User: What chemical problem does this site on cytochrome c from a Saprospiraceae bacterium pose for a nanobody?

Target: MHSKFKSGIGVLVVLLFMISCGEKKKSVNVGKVVYTQNCQLCHGVDGKLGLNGSKDLTKSELTLSQRIEIISNGKNAMTPFRNILSKKEIEAVAGYTLTLVQQK

Starting nanobody: QVQLQESGGGLVQAGGSLRLSCAASGSGITVNIMGWYRQAPGKLRELVAAIETSGKTDYADSVKGRFTISRDNAKNTVYLQMNSLKAEDTAVYYCNALIRSRGRYGLYWGQGTQVTVSS

Co-folded model of the target and the binder:
């Protein structure tokens, strides 16, 4: 029996659990948390608030990649977040804002 | 340096009132939208109320009719009048503001003030 047998099994199990356990659930939860802390003041809990001239996110036709670009780089009074949030956090919150469109 | 400083937290009996204040300070700043968040133990931080420089406001459903946000633009200060307090209002309350400094907007947080509502 080869000792290498144990190492191969252990690596596969770890990889399967990491893939299974969570990317989709954690990504959605992270997106909502980031939104609450960084976006909700101006955009509101449901994305419809127009405080400070902000856009109604429920009516936005922007794609995921366009939302990522605006969040990363800023636009007008909206501050750039690329130096405040990680790339994964920006992707997560951009995805969360798409769910606000679907709530209508 | 841009700073937000909360005050006015404390211990109060259910049904009572508290008034929170948050002052923004810094050289050459323009303070835009201001608001209050809260975080109860083991819960996510949530928006309580927001106010524009114009005085336009928004409130979380859980506080409508009980809490009133207001501001003094000359003092760069936001207030939260909290009436008819409930045990569920126990949290750390955080000031949050959009502030322009040196030609750029930034989102700033205070350090928080504890509000505890006893039965």
């Amino acid at each position: 029996m080869h000792s290498k047998f144990k190492s191969g099994i252990g690596v596969l199990v770890v990889l399967l659990f990491m893939i299974s356990c969570g990317e989709k659930k954690k990504s959605v939860n992270v997106g909502k948390v980031v939104y609450t802390q960084n976006c909700q003041l101006c955009h509101g809990v449901d994305g419809k608030l127009g405080l400070n001239g902000s856009k109604d996110l429920t009516k936005s036709e922007l794609t995921l990649s366009q939302r990522i670009e605006i969040i990363s780089n800023g636009k007008n009074a909206m501050t750039p977040f690329r130096n405040i949030l990680s790339k994964k956090e920006i992707e997560a919150v951009a995805g969360y804002t798409l769910t606000l469109v679907q709530q209508k | 340096q841009v700073q937000l400083q909360e005050s006015g937290g404390g211990l109060v009996q259910a049904g009572g009132s508290l008034r929170l204040s948050c002052a923004a300070s810094g050289s050459g700043i323009t303070v835009n939208i201001m608001g209050w968040y809260r975080q109860a133990p083991g819960k996510l931080r949530e928006l309580v109320a927001a106010i524009e420089t114009s005085g336009k406001t928004d409130y979380a459903d859980s506080v409508k009719g009980r809490f009133t946000i207001s501001r003094d633009n000359a003092k760069n200060t936001v207030y939260l009048q909290m009436n008819s307090l409930k045990a569920e209002d126990t949290a750390v309350y955080y000031c949050n503001a959009l502030i322009r400094s040196r030609g750029r907007y930034g989102l700033y947080w205070g350090q928080g003030t504890q509000v505890t509502v006893s039965s």

Expert: The site mixes leucines with polar side chains and backbone groups, so a binder must cover greasy surface while replacing hydrogen bonds to water. At the start, binder Ile33 rests against target Leu41, Cys42 and Leu51, while binder Glu52 hydrogen-bonds to the backbone of target Asn52. Numbering is sequential along each chain, not by an antibody scheme. All structures and binding changes here are computed, not measured.

User: Hypothetically, would Y105N make binding worse or better?

Expert: Neither, by prediction, so the starting design remains the parent, the best so far. In CDR3, asparagine gives up tyrosine's contact with target Ala77 but keeps the hydrogen bond from its own backbone to target Thr79, which needs no ring.

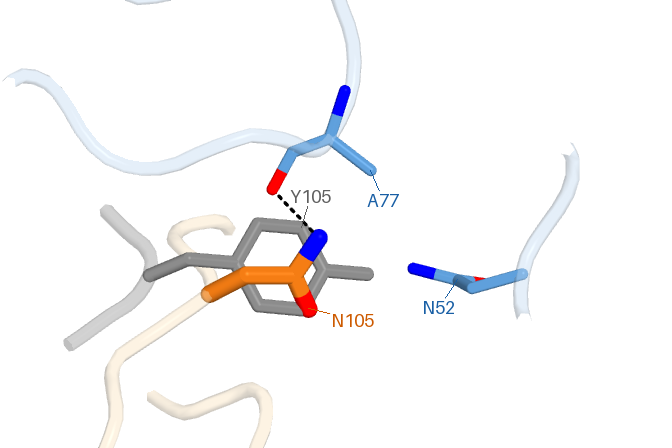
Y105N near target Asn52 and Ala77, with the old side chain gray, the new one orange and target residues blue. The close-ups each come from a single predicted structure, whose polar contacts are dashed; some don't hold up in repeat predictions, and the text doesn't count them.

User: Does I33V together with L98Q help or hurt?

Expert: The pair helps predicted binding greatly and gives the new parent. In CDR1, Val33 keeps isoleucine's contacts and adds target Asn52. In CDR3, Leu98 only grazes the target, whereas Gln98 hydrogen-bonds to target Thr79 and the Ala77 backbone. Binder Thr53 also gains bonds to target Asn52, while binder Asn32, Tyr37 and Tyr105 lose hydrogen bonding. An amide plausibly suits this polar loop, but neither substitution can take sole credit.

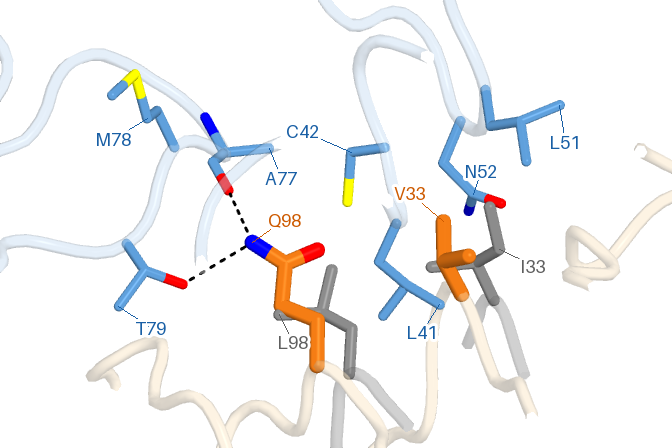
I33V and L98Q with target Leu41, Cys42, Leu51, Asn52, Ala77 and Thr79.

User: Does Y105N show enhanced affinity over this new parent?

Expert: No, predicted affinity is comparable, and Tyr105 stays. Tyrosine lies against target Ala77 and Thr79; asparagine keeps the latter contact and bonds to the Ala77 backbone. Meanwhile, binder Gln98 takes over from Thr53 in bonding to target Asn52, apparently an even trade.

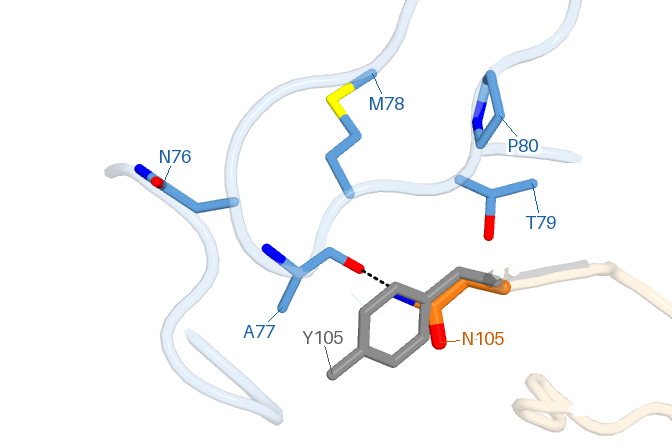
Y105N beside the target loop from Asn76 to Pro80.

User: True or false: E52Y would boost affinity.

Expert: False; predicted affinity falls sharply. This CDR2 glutamate touches target Leu51 and Asn52 and bonds to the Asn52 backbone. Tyrosine instead bonds to the target's Leu41 backbone and lies against Leu49 and Leu51, while binder Val33 loses target Cys42 and Asn52. The ring probably crowds a close fit.

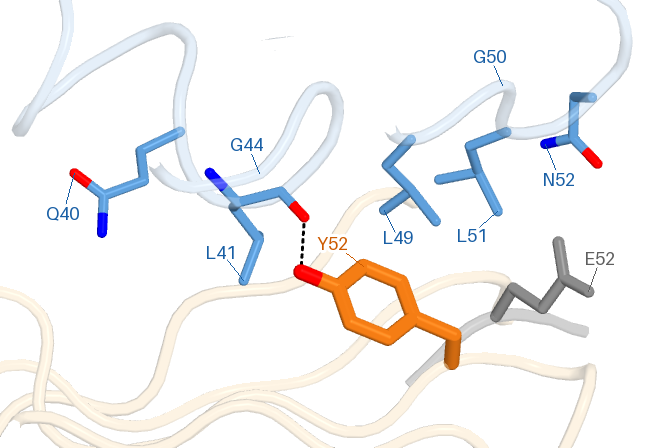
E52Y among target Leu41, Leu49, Leu51 and Asn52.

User: For N96R, which way does binding move?

Expert: Upward: predicted binding improves, and this variant becomes the parent. Asn96 in CDR3 hardly reaches the target. Arginine lies along target Leu41 and hydrogen-bonds to Asn38 and the Gln37 backbone, so its long hydrocarbon stem and polar tip seem to match this mixed helix surface.

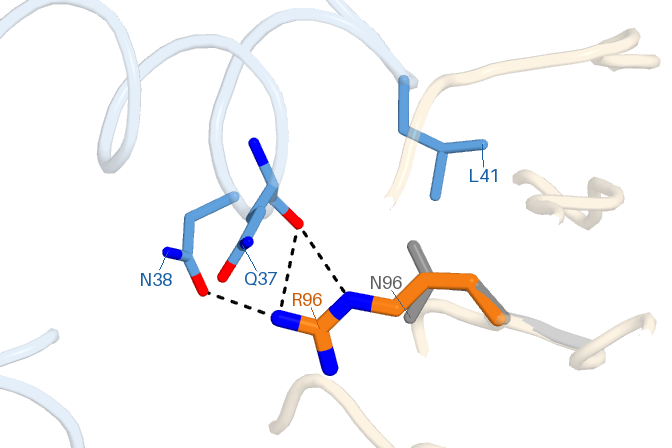
N96R with target Gln37, Asn38 and Leu41.

User: Would L107F make binding worse or better?

Expert: Much worse, in the prediction. Leu107 in CDR3 sits against target Asn38 and Phe81. Phenylalanine keeps Phe81 but trades Asn38 for target Leu41 and Thr79, and binder Arg96 loses its Leu41 contact. The ring may intrude on its neighbor's space.

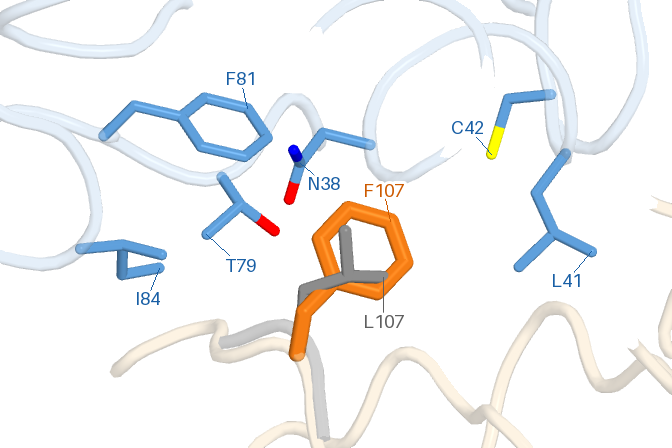
L107F with target Asn38, Leu41, Thr79 and Phe81.

User: Does V33L help or hurt?

Expert: It hurts predicted binding badly. Leucine touches the same target residues as valine, but binder Thr53 loses its bonds to target Asn52, and binder Arg96 leaves target Leu41. A longer side chain that branches farther out may nudge the surfaces apart.

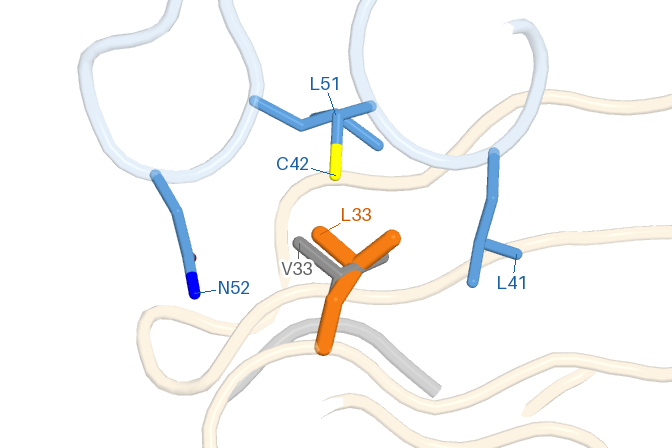
V33L with target Leu41, Cys42, Leu51 and Asn52.

User: Does Y105G show enhanced affinity over the parent?

Expert: No, computed affinity is diminished. Glycine loses tyrosine's contact with target Ala77 and only brushes Thr79. Since asparagine is tolerated, the position seems to need some side chain, either to cover the target loop or to restrain CDR3.

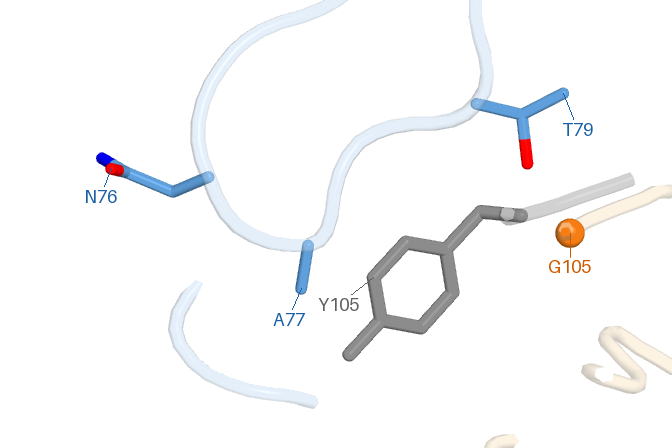
Y105G beside target Asn76, Ala77 and Thr79.

User: True or false: D58E would raise affinity.

Expert: False; modelled affinity drops steeply. Either acid at this CDR2 position touches target Leu49. Bonding to target Asn52 passes from binder Thr53 to Gln98, but that exchange is harmless with Y105N, so the contacts do not explain the drop.

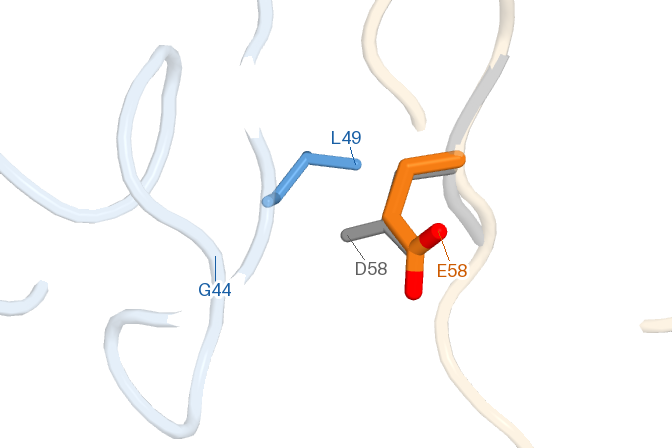
D58E near target Gly44 and Leu49.

User: For R96N with Y105H, what is the direction of any change?

Expert: Downward: predicted binding deteriorates greatly. Binder Asn96 loses arginine's bonds to target Gln37 and Asn38 and scarcely meets Leu41, while binder His105 keeps tyrosine's contacts. The earlier N96R result implicates the lost arginine, though histidine may add to the cost.

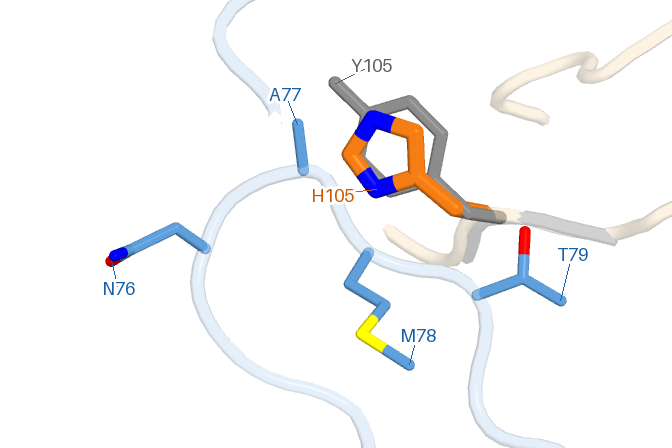
Y105H beside target Asn76, Ala77, Met78 and Thr79.

User: Hypothetically, would L107K bind worse or better?

Expert: Far worse, by prediction. The variant cannot be placed reliably on the target, so its contacts are unknown. Putting a charge where leucine meets target Asn38 and Phe81 may be costly, because lysine resists shedding water.

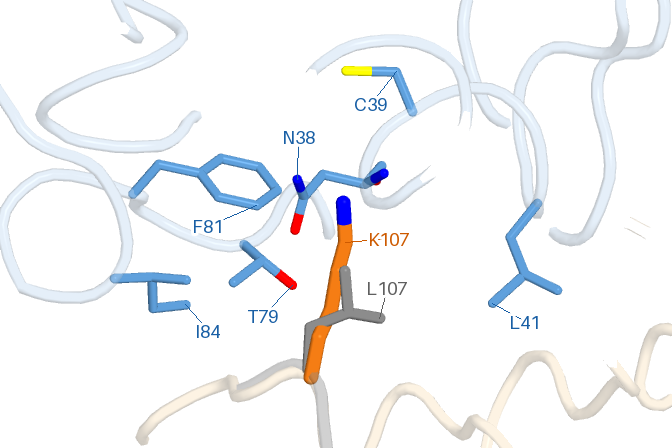
L107K laid onto the parent's pose, near target Asn38, Leu41, Thr79 and Phe81.

User: Does Q98R help or hurt?

Expert: It hurts computed binding. Arginine touches target Cys42 and Ala77 and bonds to the Asn52 backbone, but forfeits glutamine's bonds to target Ala77 and Thr79. The shorter amide appears better matched to that loop.

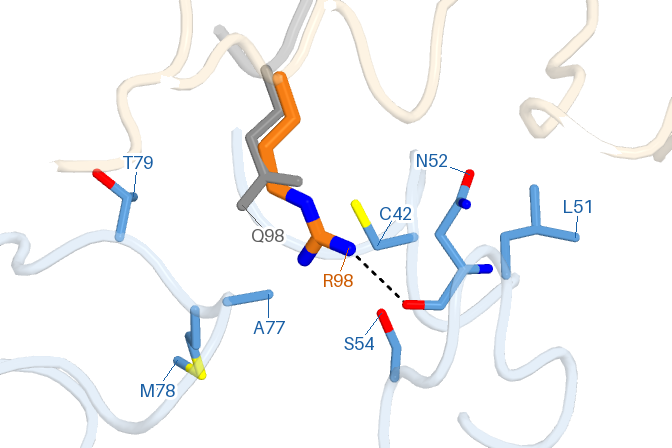
Q98R with target Cys42, Asn52, Ala77 and Thr79.

User: Does R96W enhance affinity over the parent?

Expert: No, predicted affinity is greatly diminished, and no dependable bound structure emerges. A rigid indole probably cannot reproduce arginine's reach to target Gln37 and Asn38.

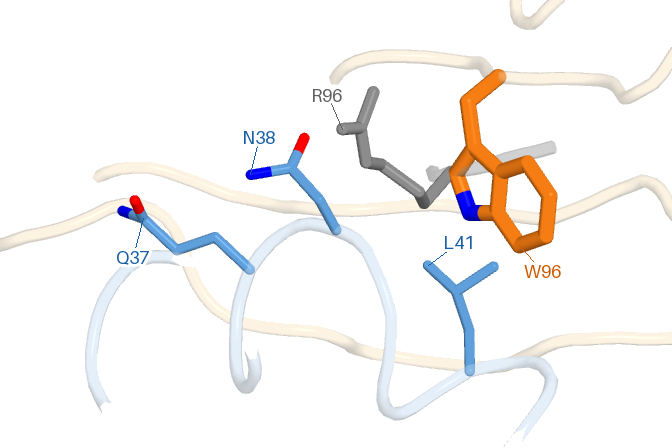
R96W with target Gln37, Asn38 and Leu41.

User: True or false: E52D would boost affinity.

Expert: True, predicted affinity goes up, making this the parent. Aspartate keeps glutamate's contacts with target Leu51 and Asn52, including the bond to the Asn52 backbone, and binder Thr53 now also nestles against that asparagine. The shorter acid may draw CDR2 closer.

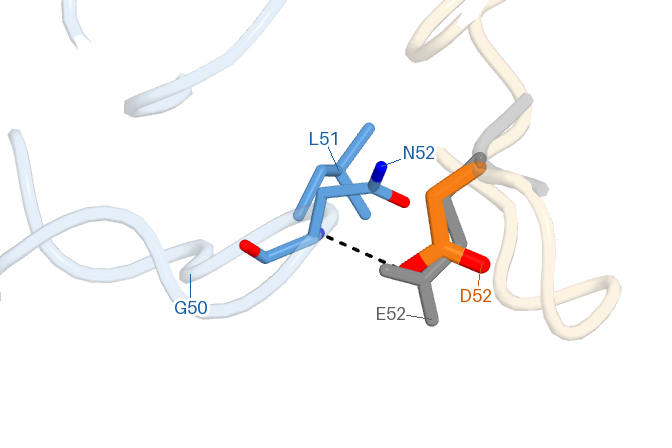
E52D beside target Gly50, Leu51 and Asn52.

User: For D58G, which way does binding go?

Expert: No clear change is predicted, so Asp58 stays. Glycine nearly loses target Leu49, while binder Ala50 gains contact with target Leu41. Given the glutamate result, this position seems to tolerate a missing side chain better than a longer one.

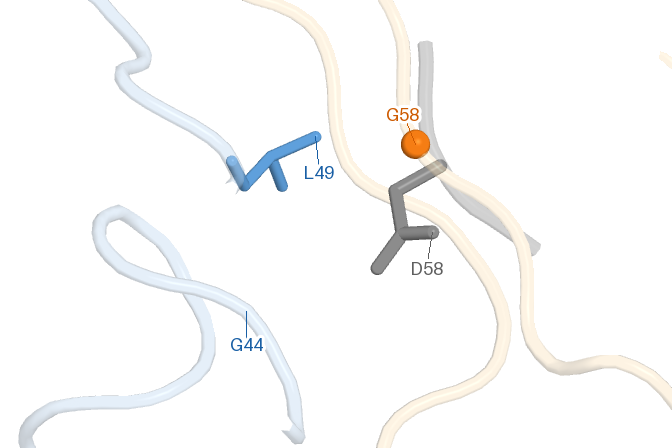
D58G near target Gly44 and Leu49.

User: Would D52V make the binder worse or better?

Expert: Its predicted binding is much worse. Valine still touches target Leu51 and Asn52, but its side chain cannot hydrogen-bond, and binder Thr53 loses its bonds too. That probably leaves the target's Asn52 backbone covered without a good polar partner.

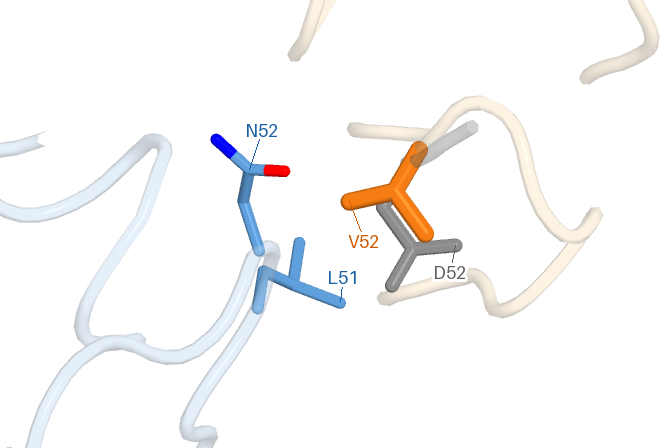
D52V with target Leu51 and Asn52.

User: Does S101V help or hurt?

Expert: Neither, in the prediction, and the parent stands. This CDR3 position makes no lasting target contact as serine or valine, which likely explains the indifference.

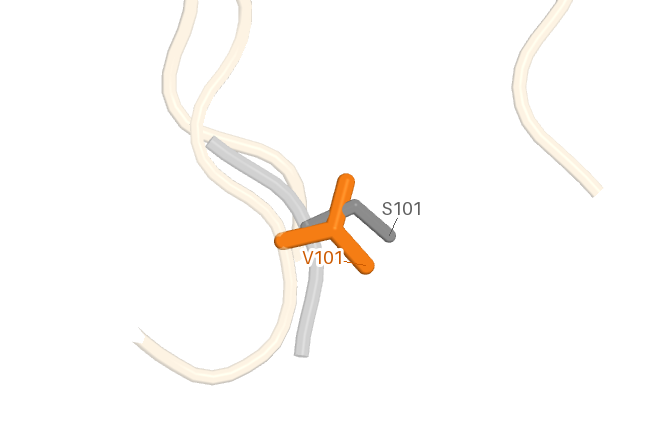
S101V, with no target residue close enough to draw.

User: Does V31P show enhanced affinity?

Expert: No, expected affinity is comparable, so Val31 stays. Neither residue at this CDR1 position steadily engages the target. Binder Arg96 loses contact with target Leu41, suggesting that this loss alone cannot explain the earlier drops.

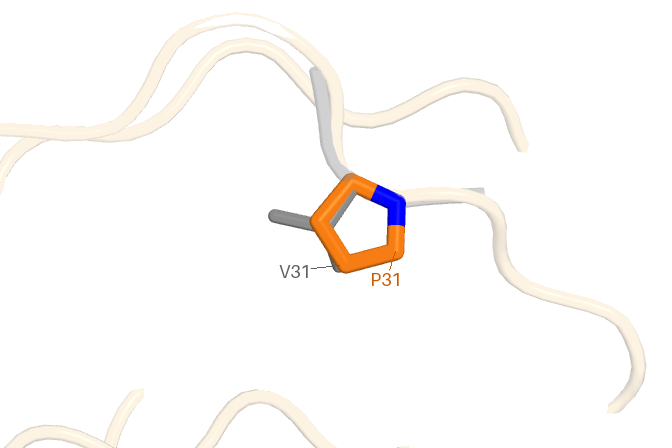
V31P, with no target residue near enough to show.

User: True or false: G106S would increase affinity.

Expert: False; predicted affinity stays level, and Gly106 is kept. This CDR3 glycine skims target Thr79, and serine adds only a faint touch on target Ile84, with no hydrogen bond to the target.

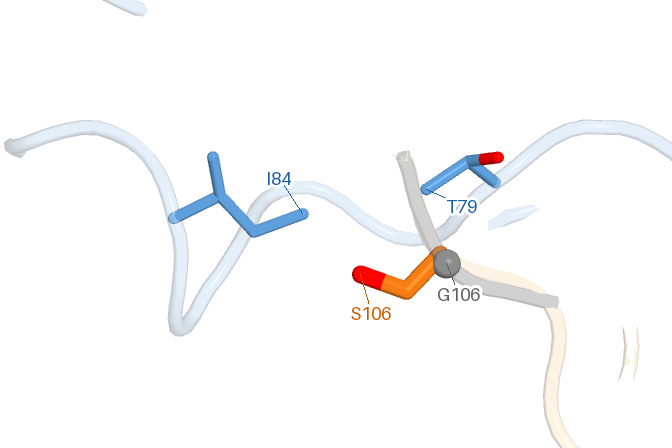
G106S near target Thr79 and Ile84.

User: Which design is best overall?

Expert: The one carrying I33V, E52D, N96R and L98Q. It is predicted to bind far better than the start, with a confidently modelled interface.

Final nanobody: QVQLQESGGGLVQAGGSLRLSCAASGSGITVNVMGWYRQAPGKLRELVAAIDTSGKTDYADSVKGRFTISRDNAKNTVYLQMNSLKAEDTAVYYCRAQIRSRGRYGLYWGQGTQVTVSS

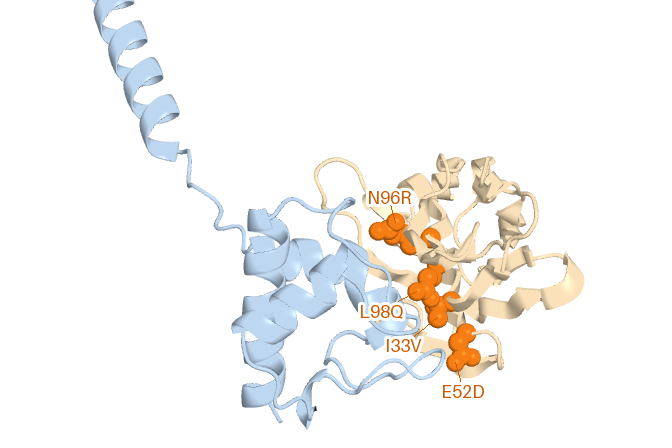
The final complex, with the target pale blue, the binder pale orange and side chains that differ from the start as orange spheres.

User: What does this target want from a binder?

Expert: The predictions favor compact residues facing target Leu51 and Asn52: valine at binder position 33 and a short hydrogen-bonding aspartate at 52, supported by Thr53. In CDR3, they favor a long Arg96 reaching target Gln37 and Asn38, an amide at 98 bonding to target Ala77 and Thr79, and an aliphatic Leu107 against target Phe81. Binder Tyr37, Leu47 and Lys56 also line the interface, though no variant tests them.

Binder position 105 accepts tyrosine or asparagine, 58 accepts aspartate or glycine, and 31, 101 and 106 tolerate the substitutions tried. The predictions disfavor leucine at 33, tyrosine or valine at 52, glutamate at 58, asparagine or tryptophan at 96, arginine at 98, glycine at 105, and phenylalanine or lysine at 107. Extra length appears to pay where it bridges a gap to polar partners, and to cost where the surfaces already meet.